# Antibody Fv variants against the sulfurtransferase GlpE

The surface that this antibody Fv covered on bacterial thiosulfate sulfurtransferase GlpE combined a hydrophobic patch of leucines and isoleucines with a largely acidic border. Loops around the patch also offered backbone groups for hydrogen bonding.

Target sequence: MAKNHSPRFLEIVNSAKSRVPECTVQDVKSRRDKGEEFILIDVREDKEFNKGRIPGAIHLGKGIIERDVEQLVPDTSTLLILYCGGGFRSALAADNLQTMGYTNVISMDGGFSGWKSADYEIETE

Starting design: VH: QVQLVQSGAEVKKPGSSVKVSCKASGYTFTNHTISWVRQAPGQGLEYLGYIQARSGNTNYNDKFKGRVTITADKSTSTAYMELSSLRSEDTAVYYCARLVLLGSSGSRAVWGQGTMVTVSS VL: DVVMTQSPLSLPVTLGQPASISCRSSQSVNERYANLLLYWFQQRPGQSPRRLIYKASKLDSGVPDRFSGSGSGTDFTLKISRVEAEDVGVYYCMQVHKLQLTFGQGTKLEIK

Each effect described here comes from a model's scoring of a predicted interface, so neither structures nor outcomes were measured. Numbering is sequential along each chain and follows no antibody scheme.

At the start, heavy L102 and light Y33, L36 and L37 covered the patch formed by target I39, I58, L60 and L72. Heavy CDR-H1 and CDR-H3 met the target loop from G35 to F38, while light R32 paired with target D46. Each variant was made from, and compared with, the best design so far, called the reference.

## 1. Light N30D

Light N30D scored below the starting design, which remained the reference. The asparagine had only grazed target Q71, and the aspartate could not be placed with confidence. An added negative charge may be unwelcome near acidic residues such as target D68.

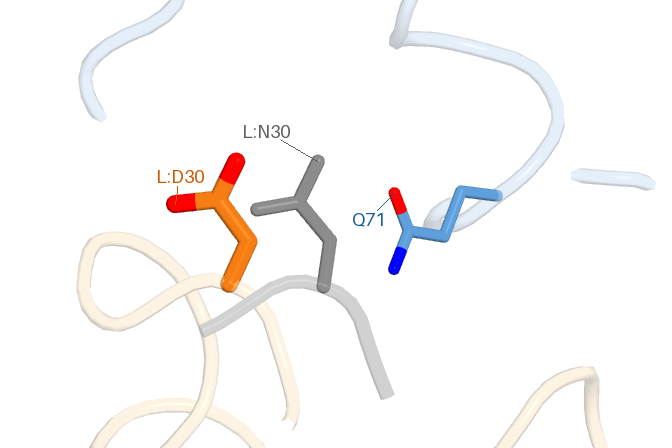
Light N30D is shown with target Q71, with the old side chain in gray, the new one in orange and the target in blue. Each close-up shows one of several predicted models, with close polar atoms joined by dashes; only those that persist from model to model count as bonds in the text.

## 2. Heavy N31L and heavy L102K

The predicted effect of heavy N31L with heavy L102K was strongly negative. Heavy N31 had rested against target E36 and shared a backbone hydrogen bond with E37, while heavy L102 had packed against target I39 and L72. No reliable pose emerged. Burying a lysine on the hydrophobic patch is a plausible cost, although the mutations were not separated.

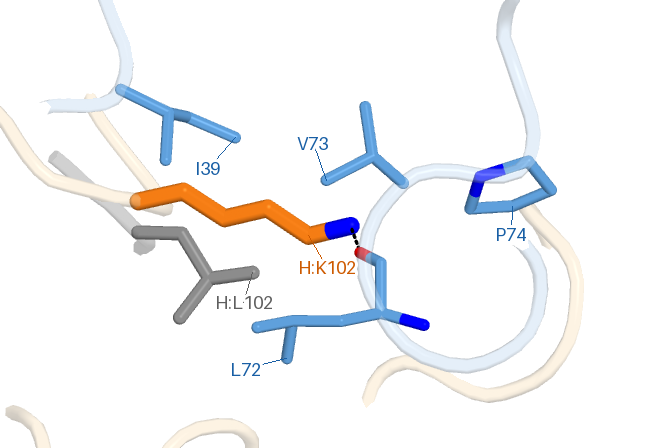
Heavy L102K is shown with target I39, L72, V73 and P74.

## 3. Heavy T33M and light R32Y

With heavy T33M and light R32Y, the design scored far below the reference. Heavy T33 had hydrogen-bonded to target E37 through its backbone. Light R32 had made a salt bridge with target D46 and a hydrogen bond to H59. The new pose was uncertain, but tyrosine cannot supply that charge pair, which may explain part of the loss.

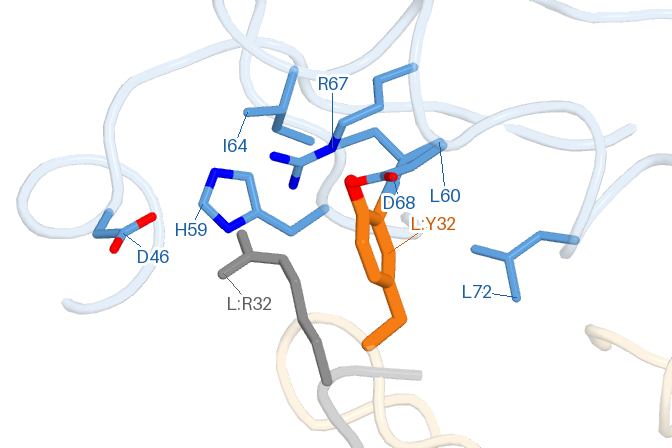
Light R32Y appears among target residues including D46, H59, L60 and D68.

## 4. Heavy N57D and heavy L102I

The variant carrying heavy N57D and L102I was predicted to bind more weakly. Heavy N57 had hydrogen-bonded to target S77, and heavy L102 had lain against target I39 and L72. Neither replacement could be positioned reliably. The new negative charge, isoleucine's branching close to the backbone, or both may have fitted poorly.

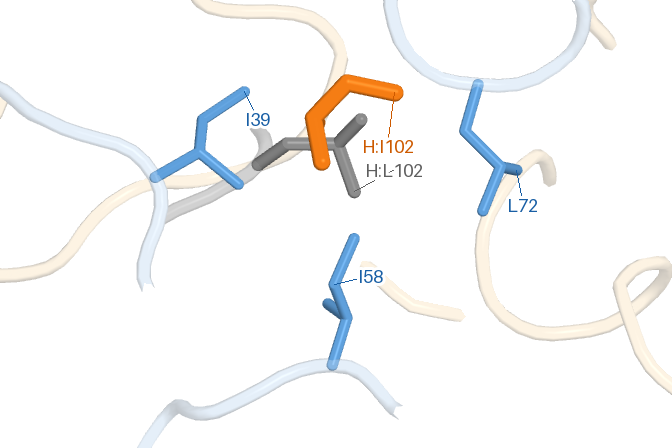
Heavy L102I is drawn beside target I39, I58 and L72.

## 5. Heavy S105G

Heavy S105G scored far above the reference and replaced it. The serine had brushed target G35 and E36. Glycine lightly touched these and also target R31, R32 and F38, while neighbouring heavy S104 gained packing against target I39. Removing the serine side chain may have let CDR-H3 settle closer, though these modest contact changes do not fully explain so large a gain.

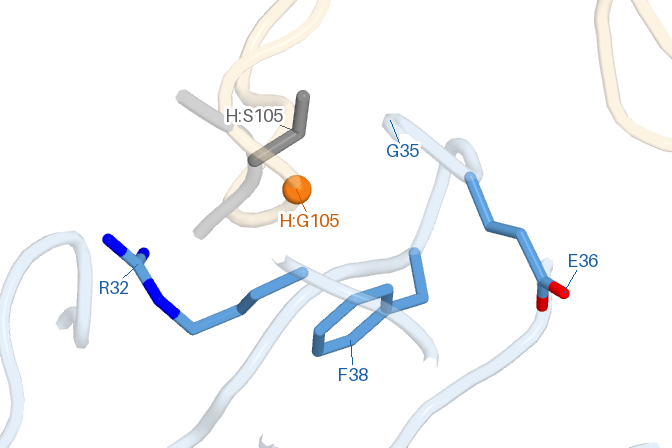
Heavy S105G is shown with target R32, G35, E36 and F38.

## 6. Heavy N31S

Heavy N31S scored about level with the reference and was not kept. Serine packed against target E36 as asparagine had, and made a backbone hydrogen bond with E37 that the current reference lacked. Heavy Q52 also gained a hydrogen bond to target D75. These added bonds brought no clear benefit.

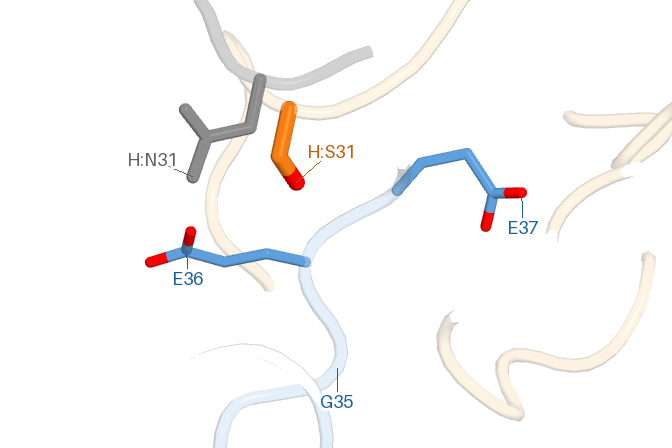
Heavy N31S appears beside target G35, E36 and E37.

## 7. Heavy L102F and light K98M

Together, heavy L102F and light K98M had a large negative predicted effect. The phenylalanine kept the contacts with target I39 and L72 and added I58. The methionine lost lysine's faint contact with target P74, and heavy H32 lost its hydrogen bond to the backbone of target G35. The larger ring may have shifted the heavy chain, although a cost from the methionine cannot be excluded.

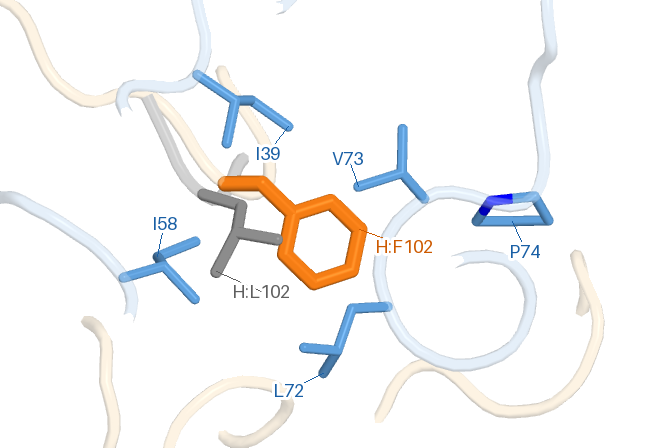
Heavy L102F is shown among target I39, I58, L72, V73 and P74.

## 8. Heavy T33V and light N30Y

Heavy T33V with light N30Y scored far below the reference. Heavy T33 had bonded to target E37 through its backbone, and light N30 had just reached target Q71. The modelled arrangement was too uncertain to show whether the bulky tyrosine or the loss of threonine's hydroxyl mattered.

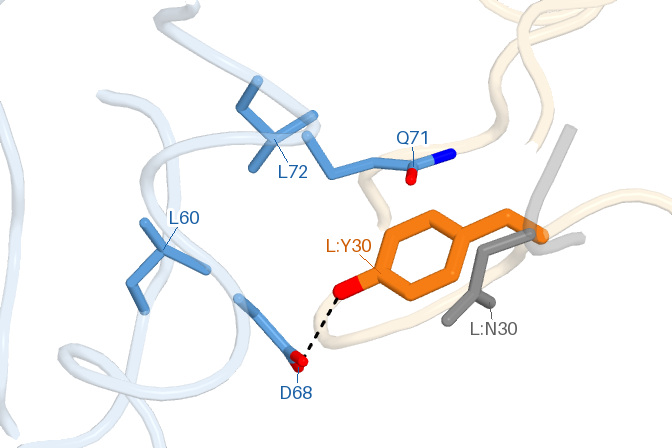
Light N30Y is drawn with target L60, D68, Q71 and L72.

## 9. Heavy V100Q and light L36V

Much weaker binding was predicted for heavy V100Q with light L36V. Heavy V100 had made only glancing contact with target E37, whereas light L36 had packed against target I58 and L72. A shorter valine might fall short of that patch, and glutamine might disturb CDR-H3. Without a dependable pose, both remained conjecture.

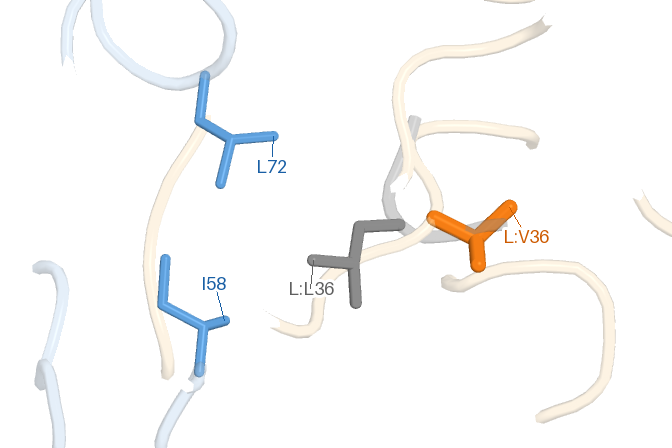
Light L36V is shown with target I58 and L72, with the variant laid onto the earlier design's pose.

## 10. Heavy S107H and light N30H

Combining heavy S107H and light N30H gave a strongly negative predicted effect. Heavy S107 had hydrogen-bonded to the backbone of target G35, and light N30 had skimmed target Q71. Neither histidine was confidently located. A ring could be hard to accommodate in place of either smaller polar side chain.

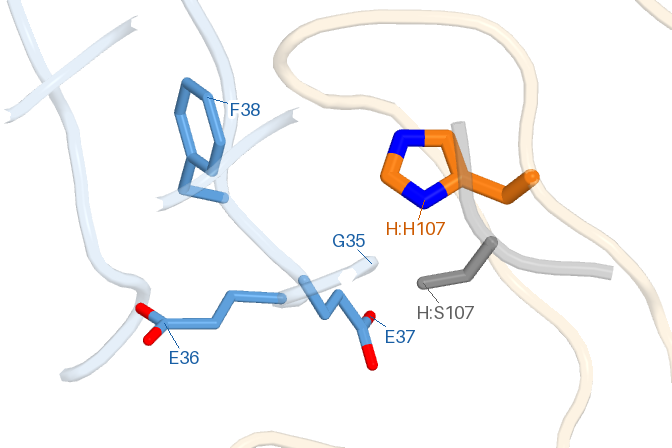
Heavy S107H is overlaid on the earlier design's pose beside target G35, E36, E37 and F38.

## 11. Heavy N31F and light K98L

The variant with heavy N31F and light K98L was predicted to bind more tightly and became the reference. Heavy F31 kept the packing against target E36, extended it to K34 and made a backbone hydrogen bond with E37. Light L98 lightly touched target E70 as well as P74, and heavy R54 gained a salt bridge with target E36. An aromatic ring can lie along the aliphatic stems of lysine and glutamate, which may have helped, but the gain belonged to the pair.

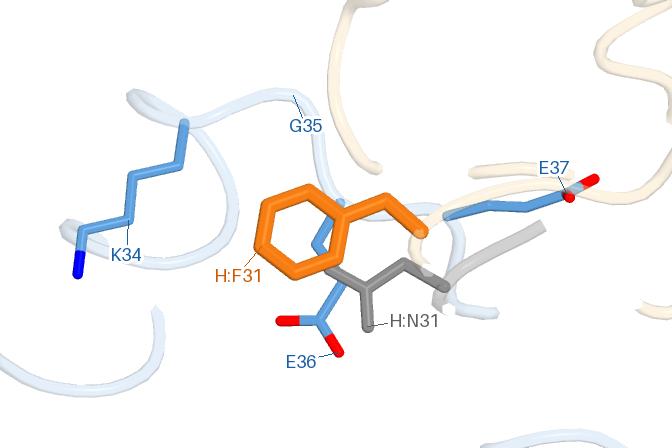
Heavy N31F appears with target K34, G35, E36 and E37.

## 12. Heavy T33Q

The predicted effect of heavy T33Q was roughly neutral, so threonine stayed. The backbone hydrogen bond to target E37 disappeared, and glutamine found no consistent contact with the target. That bond therefore seemed dispensable in this design.

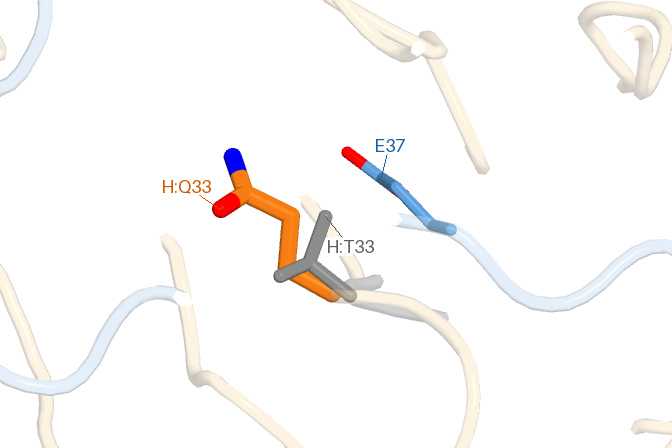
Heavy T33Q is shown with target E37.

## 13. Heavy F31Y and heavy H32Y

Heavy F31Y with heavy H32Y scored far below the reference. Heavy Y31 still lay against target E36 but lost the K34 contact and the backbone bond with E37. Heavy Y32 kept histidine's contacts with target G35 and E37 and added packing against E36. Two adjacent tyrosines may have pushed CDR-H1 out of alignment with this target loop.

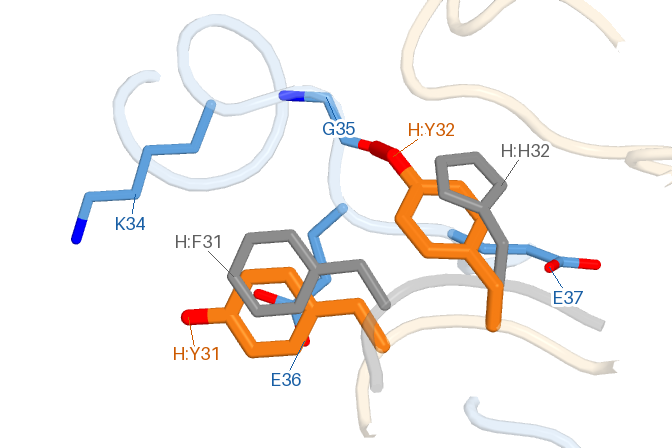
Heavy F31Y and H32Y are drawn beside target K34, G35, E36 and E37.

## 14. Light N30L and light L99K

Light N30L with light L99K was predicted to bind more weakly. Light L30 packed against target Q71, which asparagine had only grazed, and light K99 retained leucine's contacts with target P74 and D75. However, the lysine formed no salt bridge, and light R32 lost its own with target D46. That indirect loss may have outweighed the added packing.

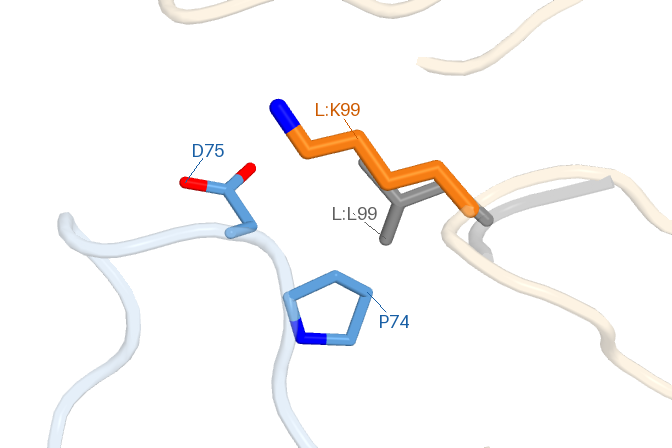
Light L99K is shown with target P74 and D75.

## 15. Heavy T33V and heavy S104G

For heavy T33V with heavy S104G, the predicted effect was negative. Valine preserved the backbone bond to target E37. Heavy S104 had packed against target F38, I39 and L40 and hydrogen-bonded to R32 and the backbones of F38, L40 and G56. Glycine kept only the backbone bond with target F38. Losing the serine, whose small hydroxyl can reach backbone groups in a tight space, was the likelier cause, though it was not tested alone.

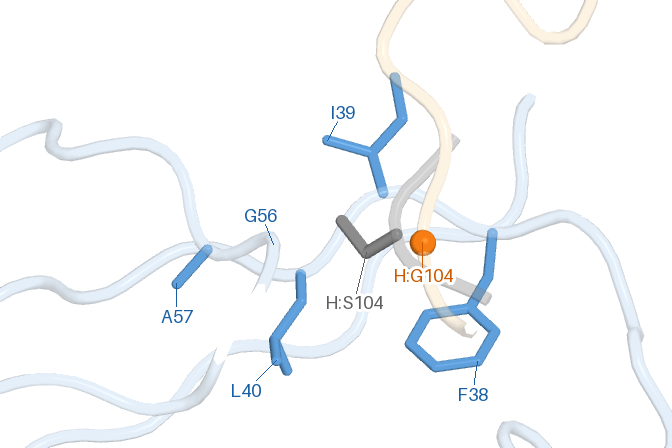
Heavy S104G appears among target F38, I39, L40, G56 and A57.

## 16. Light V96L and light L99G

Light V96L with light L99G scored above the reference, and both mutations were carried forward. Light position 96 had no persistent target contact before or after. Light G99 gave up leucine's packing against target P74 and D75, merely brushing P74. Heavy Q52 gained a hydrogen bond to target T78, while light Y33 lost its packing against target Q71. The direct contacts do not explain the gain, which may reflect a change in the shape of CDR-L3.

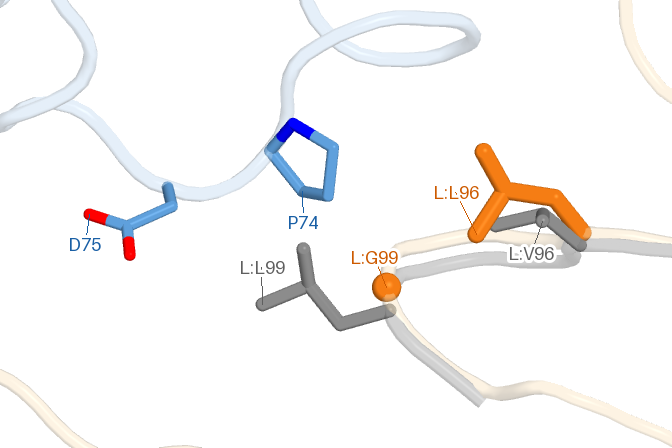
Light L99G and V96L are shown with target P74 and D75.

## 17. Heavy G105H and heavy S107E

Heavy G105H with heavy S107E scored about the same as the reference, which was retained. Where glycine had made only light contacts, histidine packed against target R32 and F38 and hydrogen-bonded to R32 and the F38 backbone. Heavy L102 also reached target I58. In exchange, heavy E107 rested against target G35 without serine's hydrogen bond, and heavy S104 lost its backbone bond with target F38. The gains and losses may have cancelled.

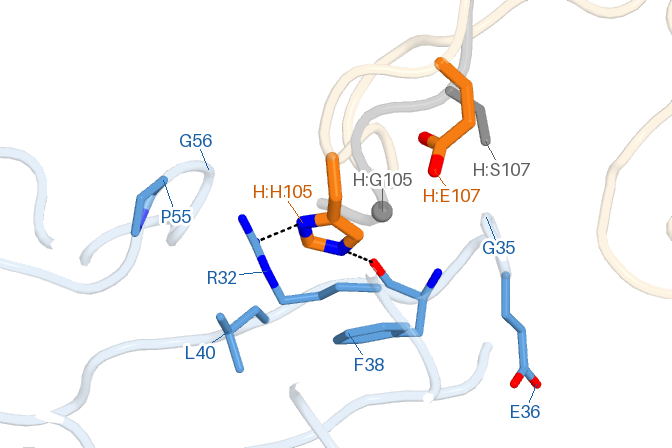
Heavy G105H and S107E are drawn with target residues including R32, G35, E36 and F38.

## The resulting design and what GlpE asks of a binder

Variant 16 was the best overall. It carried heavy N31F and S105G with light V96L, K98L and L99G, scored far above the start and had a confidently predicted interface.

Final design: VH: QVQLVQSGAEVKKPGSSVKVSCKASGYTFTFHTISWVRQAPGQGLEYLGYIQARSGNTNYNDKFKGRVTITADKSTSTAYMELSSLRSEDTAVYYCARLVLLGSGGSRAVWGQGTMVTVSS VL: DVVMTQSPLSLPVTLGQPASISCRSSQSVNERYANLLLYWFQQRPGQSPRRLIYKASKLDSGVPDRFSGSGSGTDFTLKISRVEAEDVGVYYCMQLHLGQLTFGQGTKLEIK

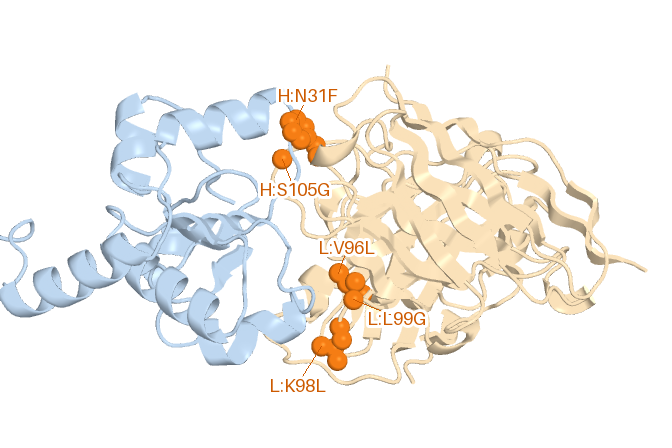
The whole final complex is shown with the target in pale blue, the binder in pale orange and the side chains that differ from the start as orange spheres.

On the hydrophobic patch, the predictions favored keeping leucine at heavy 102 and light 36. Lysine, isoleucine and phenylalanine at the first, and valine at the second, all appeared in lower-scoring variants, always alongside another mutation. Light Y33 and L37 covered the rest of the patch and were never varied.

Along target residues 34 to 40, the favored arrangement combined packing with hydrogen bonds to the backbone, using phenylalanine at heavy 31, histidine at heavy 32 and serines at heavy 104 and 107. Glycine in place of serine at heavy 105 was the only gain traced to a single mutation, although histidine was tolerated there alongside heavy S107E. The predictions argued against paired tyrosines at heavy 31 and 32.

At the acidic border, the best-scoring design offered positive charges and neutral polar groups. Light R32 paired with target D46 and heavy R54 with target E36, while heavy Y50, Q52 and N57 between them bonded to target D75, S77 and T78. In CDR-L3, leucines at light 96 and 98 and glycine at light 99 were favored, each as part of a pair. The predictions also supported leaving light N30 alone, avoiding aspartate there in particular, and rejecting extra packing that came at the expense of the light R32 salt bridge.